Antibody Fv variants against an Xcc1710-like protein

The binder covers a largely hydrophobic surface on the Xcc1710-like domain-containing protein from Pseudomonadota. A strand with accessible backbone runs through the middle, with a loop and a short helix on one side and another helix on the other.

Target: MKLHLHSDAGQPLFTGYGADHVLINDRRYESGLLLTPAGVEPAPWADARFETLVAAHFEWIAGHDLDILLFGTGTRLRFPHPALTRALVEARIGLEVMDIGALCRTYNILAGEGRQVGAAVLIEAG

Starting Fv: VH: QVQLVQSGAEVKKPGASVKVSCKAFGYSFAGHFIHWVRQAPGQGLEWVGWINPIIGETNYAQKFQGRVTMTRDTSISTAYMELSRLRSDDTAVYYCARFNHDEVAFDIWGQGTMVTVSS VL: DIQMTQSPSSVSASVGDRVTIACRASESIGEYLNWYQQRPGKAPQLLIYAADALHSGVPSRFSGSGSGTDFTLTINSLQPEDFATYYCQQVDEEPFTFGGGTKLEIK

Backbone model:
């Protein structure tokens, strides 16, 4: 899926997605990552499956200066257990969970509005 | 004060449509999904579906597919549920509820809207 | 769809009693089980999430337990304000389904 956007020059935005990848400024990524307005970061969940997510992954996110985290669970909607995400509550980071398509579109809107938003992308290799 | 406030009770005839509103106060409307749940008189709770208020994406329980439409207007922090081709067994209180991803639960409910379908 | 079965459908009890309500899922839902209280004429209110976690402001006399398919809600010292109907709900997969409810009547 390609996304058609107008953005300020140099701002990292999602430009496409599929079952096994995302495109950020037309660059292909095939492993889990974090996207913020500062750019793409390698993530501790890079090779994780949903079932192998741990609290340390969310504790790592909580160290970022974010107001809201969008967590993409791949091609279908799944909810991390509340015990995994407590660090986000403690850091006062809002959490929204969605599939990859919704994540890409939602991130681009919020980042385009200048929000301190992060997109945590889960890509489960086949 | 965080709350969801719904439109008033409706009386409809079979075959008509009803549109219920749900206005959010005291929190960022765009930051949470809005779900709809109904309750027939003296009966339990039945999940209808949700809307993502940022992008307008929806997902409906199969039972309501083709008869329900959920929309929103982010400028007034309001979600809507429209149910068409009403029949007597659609008589129920319709609730909107905020889905809190921190708890994976409905933490705030509207007061409910009674929809009565009678000939 | 995951079917949720509550028992009993109703119970009468006195103030101070311990009341236990059961909820069973037709397939494993892990810990993705919530409990709601609905007082007559009111919207449901969240009591318990993630099977055993108390929602903010809920009195400690309420507790939840279970995982997989079998869950319980316990009220350890029943108060007059606990007269209500209680619903379990699974949130493991859509459609999110509720139990049939348990009406608690105070003698």
């Amino acid at each position: 899926m390609k996304l058609h956007l107008h953005s300020d020059a140099g701002q990292p935005l999602f430009t496409g997605y599929g079952a096994d990848h995302v495109l950020i400024n037309d660059r292909r990524y095939e492993s889990g990552l974090l996207l913020t307005p500062a750019g793409v970061e390698p993530a501790p969940w890079a090779d994780a499956r949903f079932e192998t997510l741990v609290a340390a992954h969310f504790e790592w996110i909580a160290g970022h200066d974010l107001d809201i985290l969008l967590f993409g669970t791949g091609t279908r909607l799944r909810f991390p257990h509340p015990a995994l995400t407590r660090a986000l509550v403690e850091a006062r980071i809002g959490l929204e969970v969605m599939d990859i398509g919704a994540l890409c579109r939602t991130y681009n809107i919020l980042a385009g509005e200048g929000r301190q938003v992060g997109a945590a992308v889960l890509i489960e290799a086949g | 004060q965080v709350q969801l406030v719904q439109s008033g009770a409706e009386v409809k005839k079979p075959g008509a449509s009803v549109k219920v509103s749900c206005k959010a106060f005291g929190y960022s409307f765009a930051g949470h999904f809005i779900h709809w749940v109904r309750q027939a008189p003296g009966q339990g709770l039945e999940w209808v579906g949700w809307i993502n208020p940022i992008i307008g994406e929806t997902n409906y329980a199969q039972k309501f597919q083709g008869r329900v439409t959920m929309t929103r207007d982010t400028s007034i922090s309001t979600a809507y549920m429209e149910l068409s081709r009403l029949r007597s067994d659609d008589t129920a209180v319709y609730y909107c509820a905020r889905f809190n991803h921190d708890e994976v639960a409905f933490d705030i409910w509207g007061q409910g809207t009674m929809v009565t379908v009678s000939s | 769809d995951i079917q949720m079965t509550q028992s009993p459908s109703s119970v009468s009890a006195s103030v101070g009693d311990r009341v236990t309500i059961a909820c069973r899922a037709s397939e494993s839902i892990g810990e993705y089980l919530n409990w709601y209280q609905q007082r007559p004429g009111k919207a449901p209110q969240l009591l318990i999430y993630a099977a055993d976690a108390l929602h903010s402001g809920v009195p400690s006399r309420f507790s939840g337990s279970g995982s997989g398919t079998d869950f319980t809600l316990t009220i350890n010292s029943l108060q007059p304000e606990d007269f209500a109907t209680y619903y379990c709900q699974q949130v493991d997969e859509e459609p999110f389904t509720f139990g049939g409810g348990t009406k608690l009547e105070i003698k």

All structures and outcomes here are predictions from a model, and none has been checked by experiment. HC and LC mark the binder's heavy and light chains, each numbered sequentially, and residues without a chain label belong to the target. Each mutant is compared with the parent, the best design so far.

The first mutant is HC W50S+E57F. HC W50 grazes L77, while HC E57 forms a salt bridge with R105 near the like-charged D99. The pair comes out far behind in the prediction. No reliable bound arrangement emerges, so losing the salt bridge and losing the tryptophan's bulk are both only possible causes.

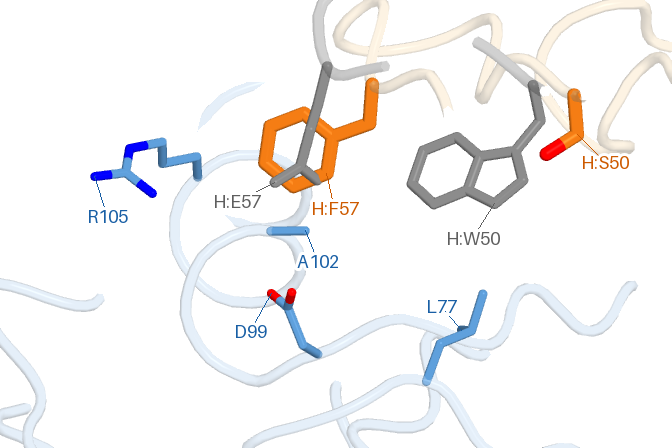
HC W50S+E57F near target L77, D99 and R105, with old side chains gray, new ones orange and target residues blue. In every panel, a dashed line is a polar contact in that particular model; some don't hold up in repeat predictions, and the text doesn't count them.

In HC N52D+I54L+E57K+H101Y, HC N52 originally brushes T106, HC I54 rests on T106, I109 and L110, and HC E57 pairs with R105. HC H101 lies against F79 and the central strand, hydrogen bonding to E96 and the V97 backbone. The prediction puts this mutant far behind, without a dependable complex. Lysine beside R105 is plausibly repulsive, though any of the mutations could contribute.

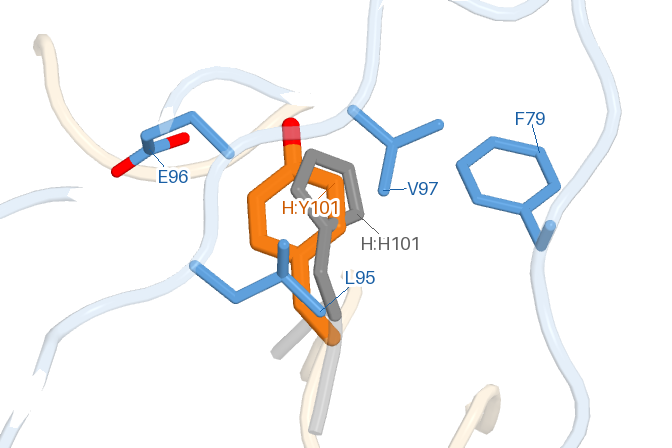
HC H101Y with target F79, L95, E96 and V97.

HC G31Y+D102N + LC E31R+Y32W alters both chains. HC G31 skims E96, HC D102 meets V89, LC E31 hydrogen bonds to H81, and LC Y32 bonds to the backbone of F79 and H81. This mutant comes out behind. HC Y31 reaches I68 and L110, HC N102 bonds to T85, and LC R31 still bonds to H81. LC W32 covers F79 through P82 but drops the backbone bonds, and HC V104 leaves P82, losses that may outweigh the gains.

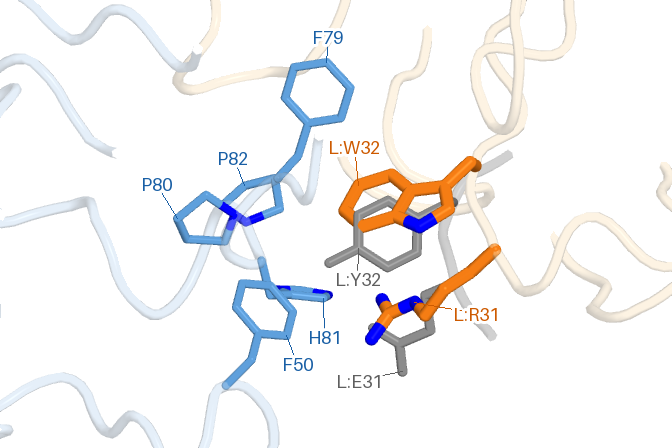
LC E31R+Y32W with target F79, P80, H81 and P82.

HC I54Q changes only the residue seated on T106, I109 and L110. It falls far behind, and no bound position is modelled with confidence. A polar amide probably suits this greasy helix face poorly.

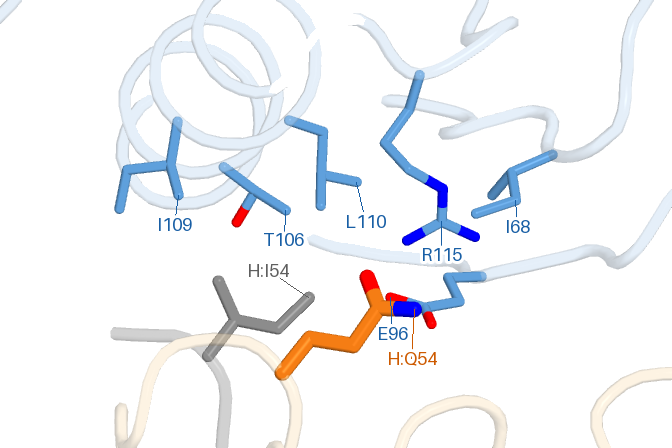
HC I54Q with target T106, I109 and L110.

HC H32K+I54Q combines that mutation with one at HC H32, which makes a backbone hydrogen bond to E96. The result is behind the parent. HC K32 forms a salt bridge with E96, but HC Q54 holds only T106, and HC I55 slips off R105. The charge pair may partly offset the lost hydrophobic contact.

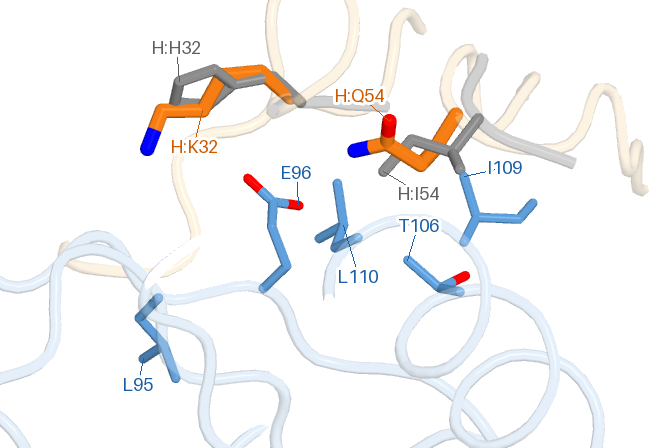
HC H32K+I54Q with target E96, T106, I109 and L110.

HC G31I+E57D replaces the glycine near E96 and the glutamate between R105 and D99. It comes out ahead and becomes the parent. HC I31 lightly touches I68, E96 and R115, while HC H32 loses its backbone bond to E96. HC D57 keeps the R105 salt bridge without crowding D99, so reduced repulsion may help, although neither mutation is tested alone.

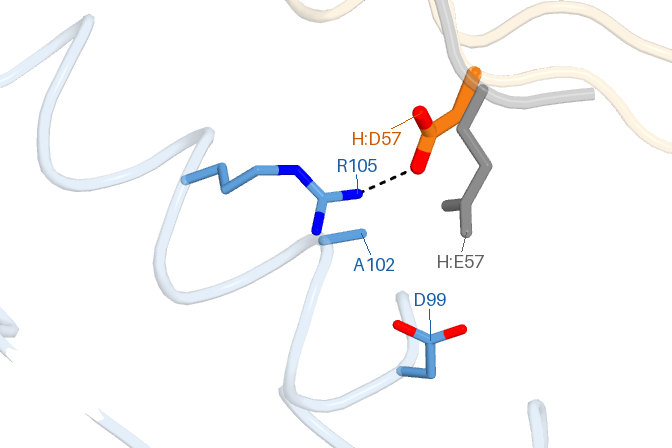
HC E57D with target D99, A102 and R105.

HC I31D puts an acid where isoleucine skims I68, E96 and R115. The prediction is about level, and the parent stays. HC D31 lies against I68 and forms a salt bridge with R115, suggesting that this mixed patch accepts either kind of side chain.

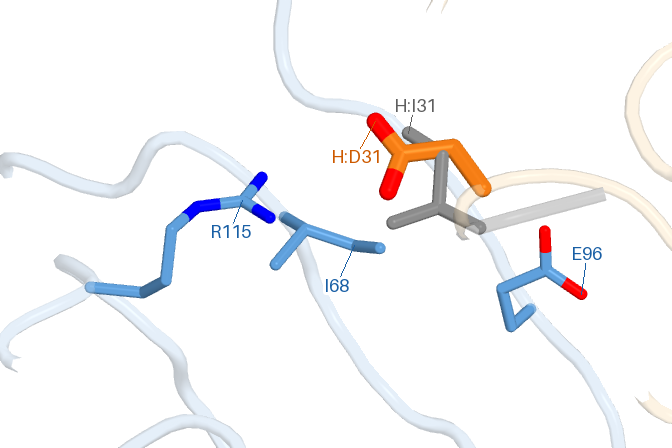
HC I31D with target I68, E96 and R115.

HC I31F+F99V + LC E31M+V91Y changes the same isoleucine, along with HC F99, which sits on F79, LC E31, which bonds to H81, and LC V91, which grazes F79. It lands far behind. HC F31 gains packing on I68, E96 and L110, but HC V99 has no lasting contact, LC M31 and LC Y91 touch only lightly, and HC I54 loses I109 and L110. A looser fit on both loop and helix is the likely cost.

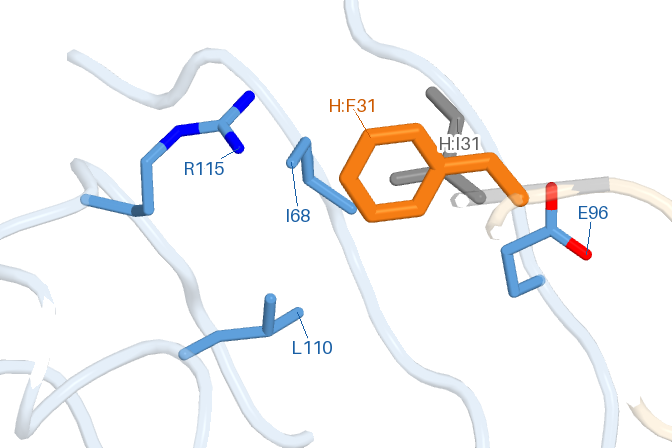
HC I31F with target I68, E96, L110 and R115.

Next comes HC I31F+F99L+D102Y + LC E94K, whose original residues respectively skim the I68 patch, contact F79, contact V89 and brush L77. The mutant comes out behind. HC F31 meets I68, L110 and R115, and HC Y102 covers L88, V89, G94 and L95 while bonding to the I93 and L95 backbone. HC L99 retains F79, but LC F96 loses it, and LC K94 finds no steady partner. Thinner aromatic packing around F79 may be responsible.

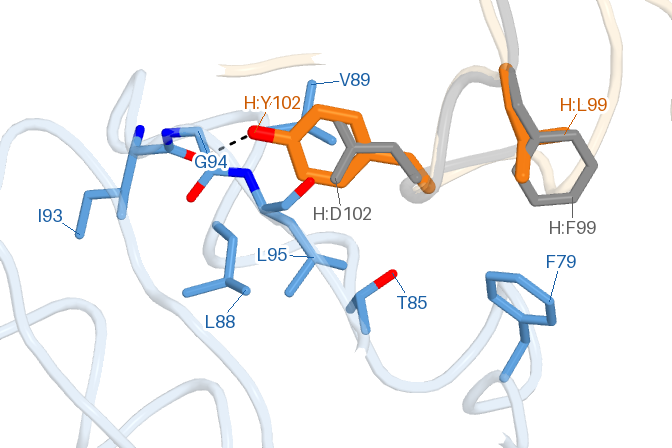
HC F99L+D102Y with target F79, L88, V89 and L95.

HC F33W enlarges a ring that, in this parent, only brushes E96, V97 and M98. The two designs come out roughly even, so phenylalanine stays. HC W33 settles against L77 and M98, but HC H101 loses its E96 bond and LC F96 leaves F79, perhaps cancelling the gain.

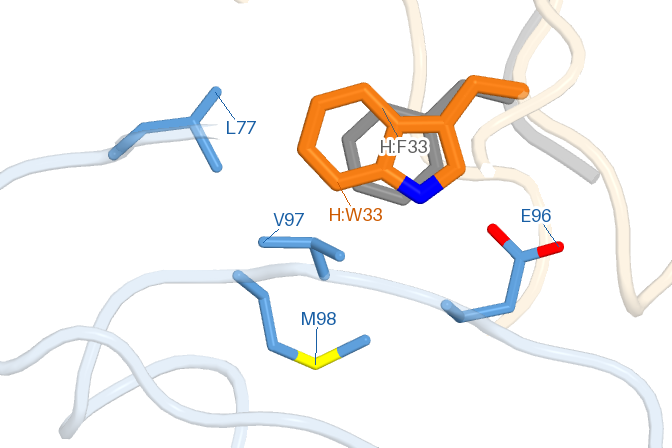
HC F33W with target L77, E96, V97 and M98.

HC D102F replaces the acid lying against V89. It comes out ahead in the prediction and is carried forward. The ring spreads across T85, L88, V89, G94 and L95, and HC W50 gains packing on L77, although HC H101 loses its E96 bond. The mostly nonpolar patch between helix and strand probably prefers a ring to a carboxylate, which is costly to remove from water.

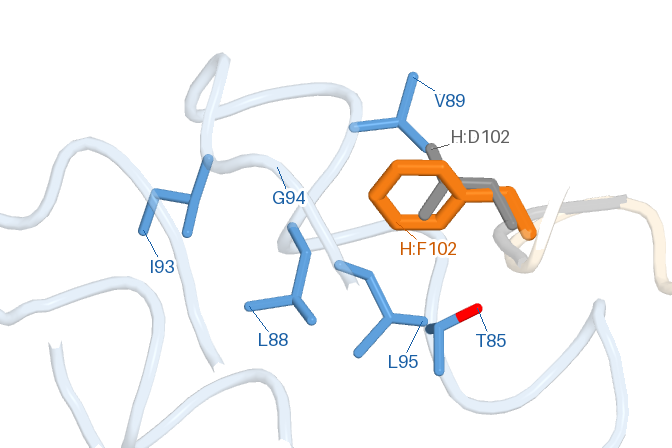
HC D102F with target T85, L88, V89, G94 and L95.

In HC F33Y+N52L+E103L + LC H55Y, HC F33 starts out against M98, HC N52 skims M98, A102 and T106, HC E103 grazes P82, and LC H55 has no regular contact. This mutant moves ahead and becomes the parent. HC Y33 adds L77 and a hydrogen bond to the V97 backbone, and HC L52 presses on M98, while HC L103 and LC Y55 add no contacts and HC D57 now sits near D99. Better burial of M98 may help, but no single mutation can take the credit.

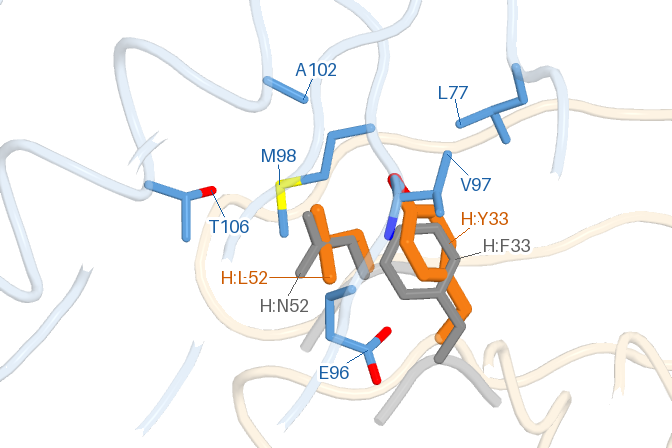
HC F33Y+N52L with target L77, V97, M98 and T106.

HC Y33W+I55W+F99L + LC Y32P spans the interface. HC Y33 touches L77 and M98 and bonds to V97, HC I55 rests on A102 and R105, HC F99 meets F79, and LC Y32 lies against F79 and H81 and bonds to their backbone. The prediction leaves this mutant far behind. HC W55 reaches R105, T106 and I109, but HC I54 loses the latter two. HC W33 keeps only M98, HC L99 stays on F79, and LC P32 has no lasting contact. Proline cannot supply the tyrosine's hydrogen bonds, and the bulky HC W55 may displace its neighbour.

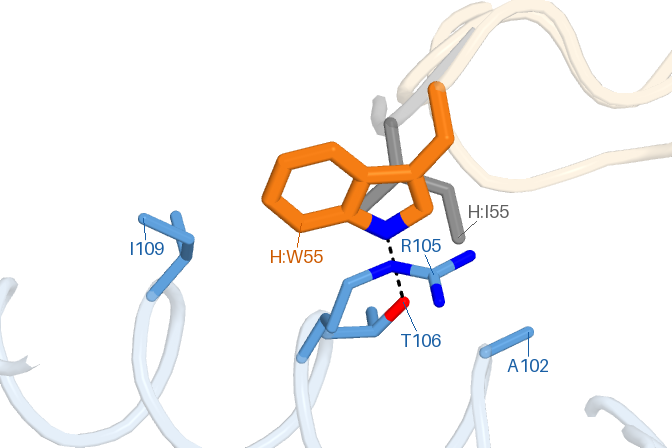
HC I55W with target A102, R105, T106 and I109.

HC Y33F removes the hydroxyl from the residue that touches L77 and M98 and bonds to V97. The prediction hardly moves, and the parent keeps tyrosine. HC F33 retains only M98, so the hydrogen bond seems dispensable, and the parent's gain probably owes more to the mutations that arrived with HC F33Y.

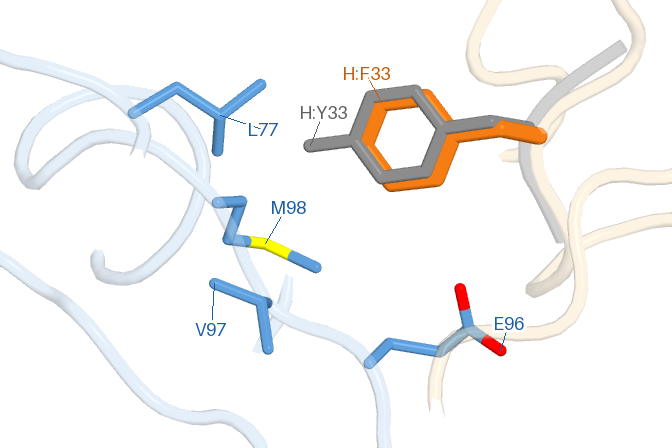
HC Y33F with target L77, E96, V97 and M98.

HC H101Y replaces the histidine that lies against F79, L95, E96 and V97 and bonds to the V97 backbone. It comes out far behind. Tyrosine touches the same residues but bonds to E96 instead, and HC Y33 loses M98. The longer side chain probably cannot reproduce the backbone bond and disturbs the fit along the strand.

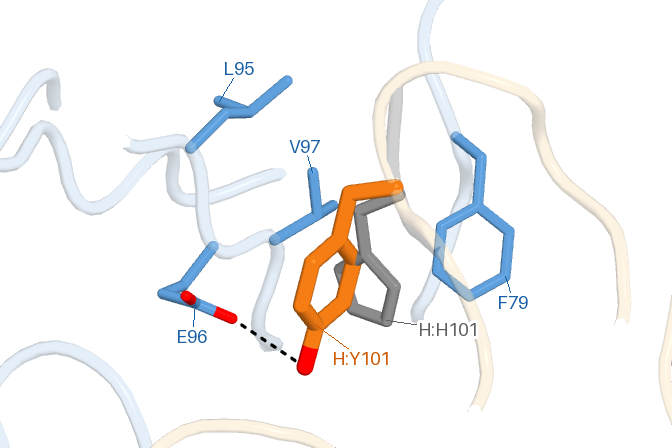
HC H101Y with target F79, L95, E96 and V97.

The best design overall carries HC G31I+F33Y+N52L+E57D+D102F+E103L + LC H55Y. It comes out far ahead of the start in the prediction, with a confidently modelled interface.

Final Fv: VH: QVQLVQSGAEVKKPGASVKVSCKAFGYSFAIHYIHWVRQAPGQGLEWVGWILPIIGDTNYAQKFQGRVTMTRDTSISTAYMELSRLRSDDTAVYYCARFNHFLVAFDIWGQGTMVTVSS VL: DIQMTQSPSSVSASVGDRVTIACRASESIGEYLNWYQQRPGKAPQLLIYAADALYSGVPSRFSGSGSGTDFTLTINSLQPEDFATYYCQQVDEEPFTFGGGTKLEIK

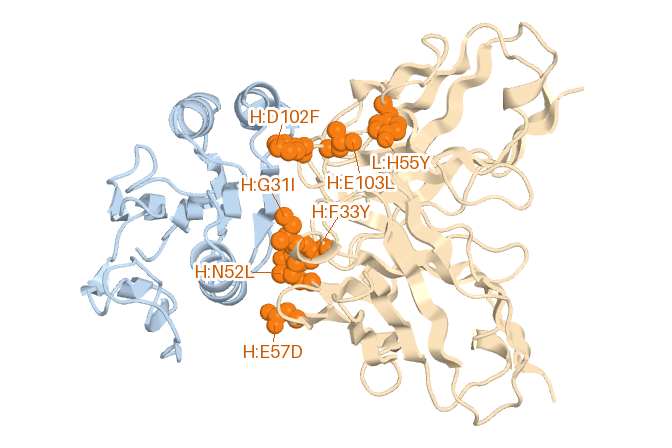
The final complex shows the target in pale blue and the binder in pale orange, with side chains that differ from the start as orange spheres.

Against this target, the predictions favor hydrophobic coverage around a few well-placed polar contacts. At the centre, histidine at HC 101 bonds to the V97 backbone, phenylalanine at HC 102 covers the L88, V89 and L95 patch, and an aromatic ring at HC 33 joins leucine at HC 52 on M98. The neighbouring helix suits isoleucine at HC 54 and 55, with an acid at HC 57 for R105. The F79 loop is held by phenylalanines at HC 99 and LC 96 and by a tyrosine at LC 32 that bonds to its backbone, while HC 31, beside I68, tolerates isoleucine or aspartate. The clearest things to avoid are glutamine at HC 54, tyrosine at HC 101 and aspartate at HC 102. On the weaker evidence of combined mutations, the predictions also disfavor shrinking HC W50 or HC F99, replacing LC Y32 and removing the acid at HC 57.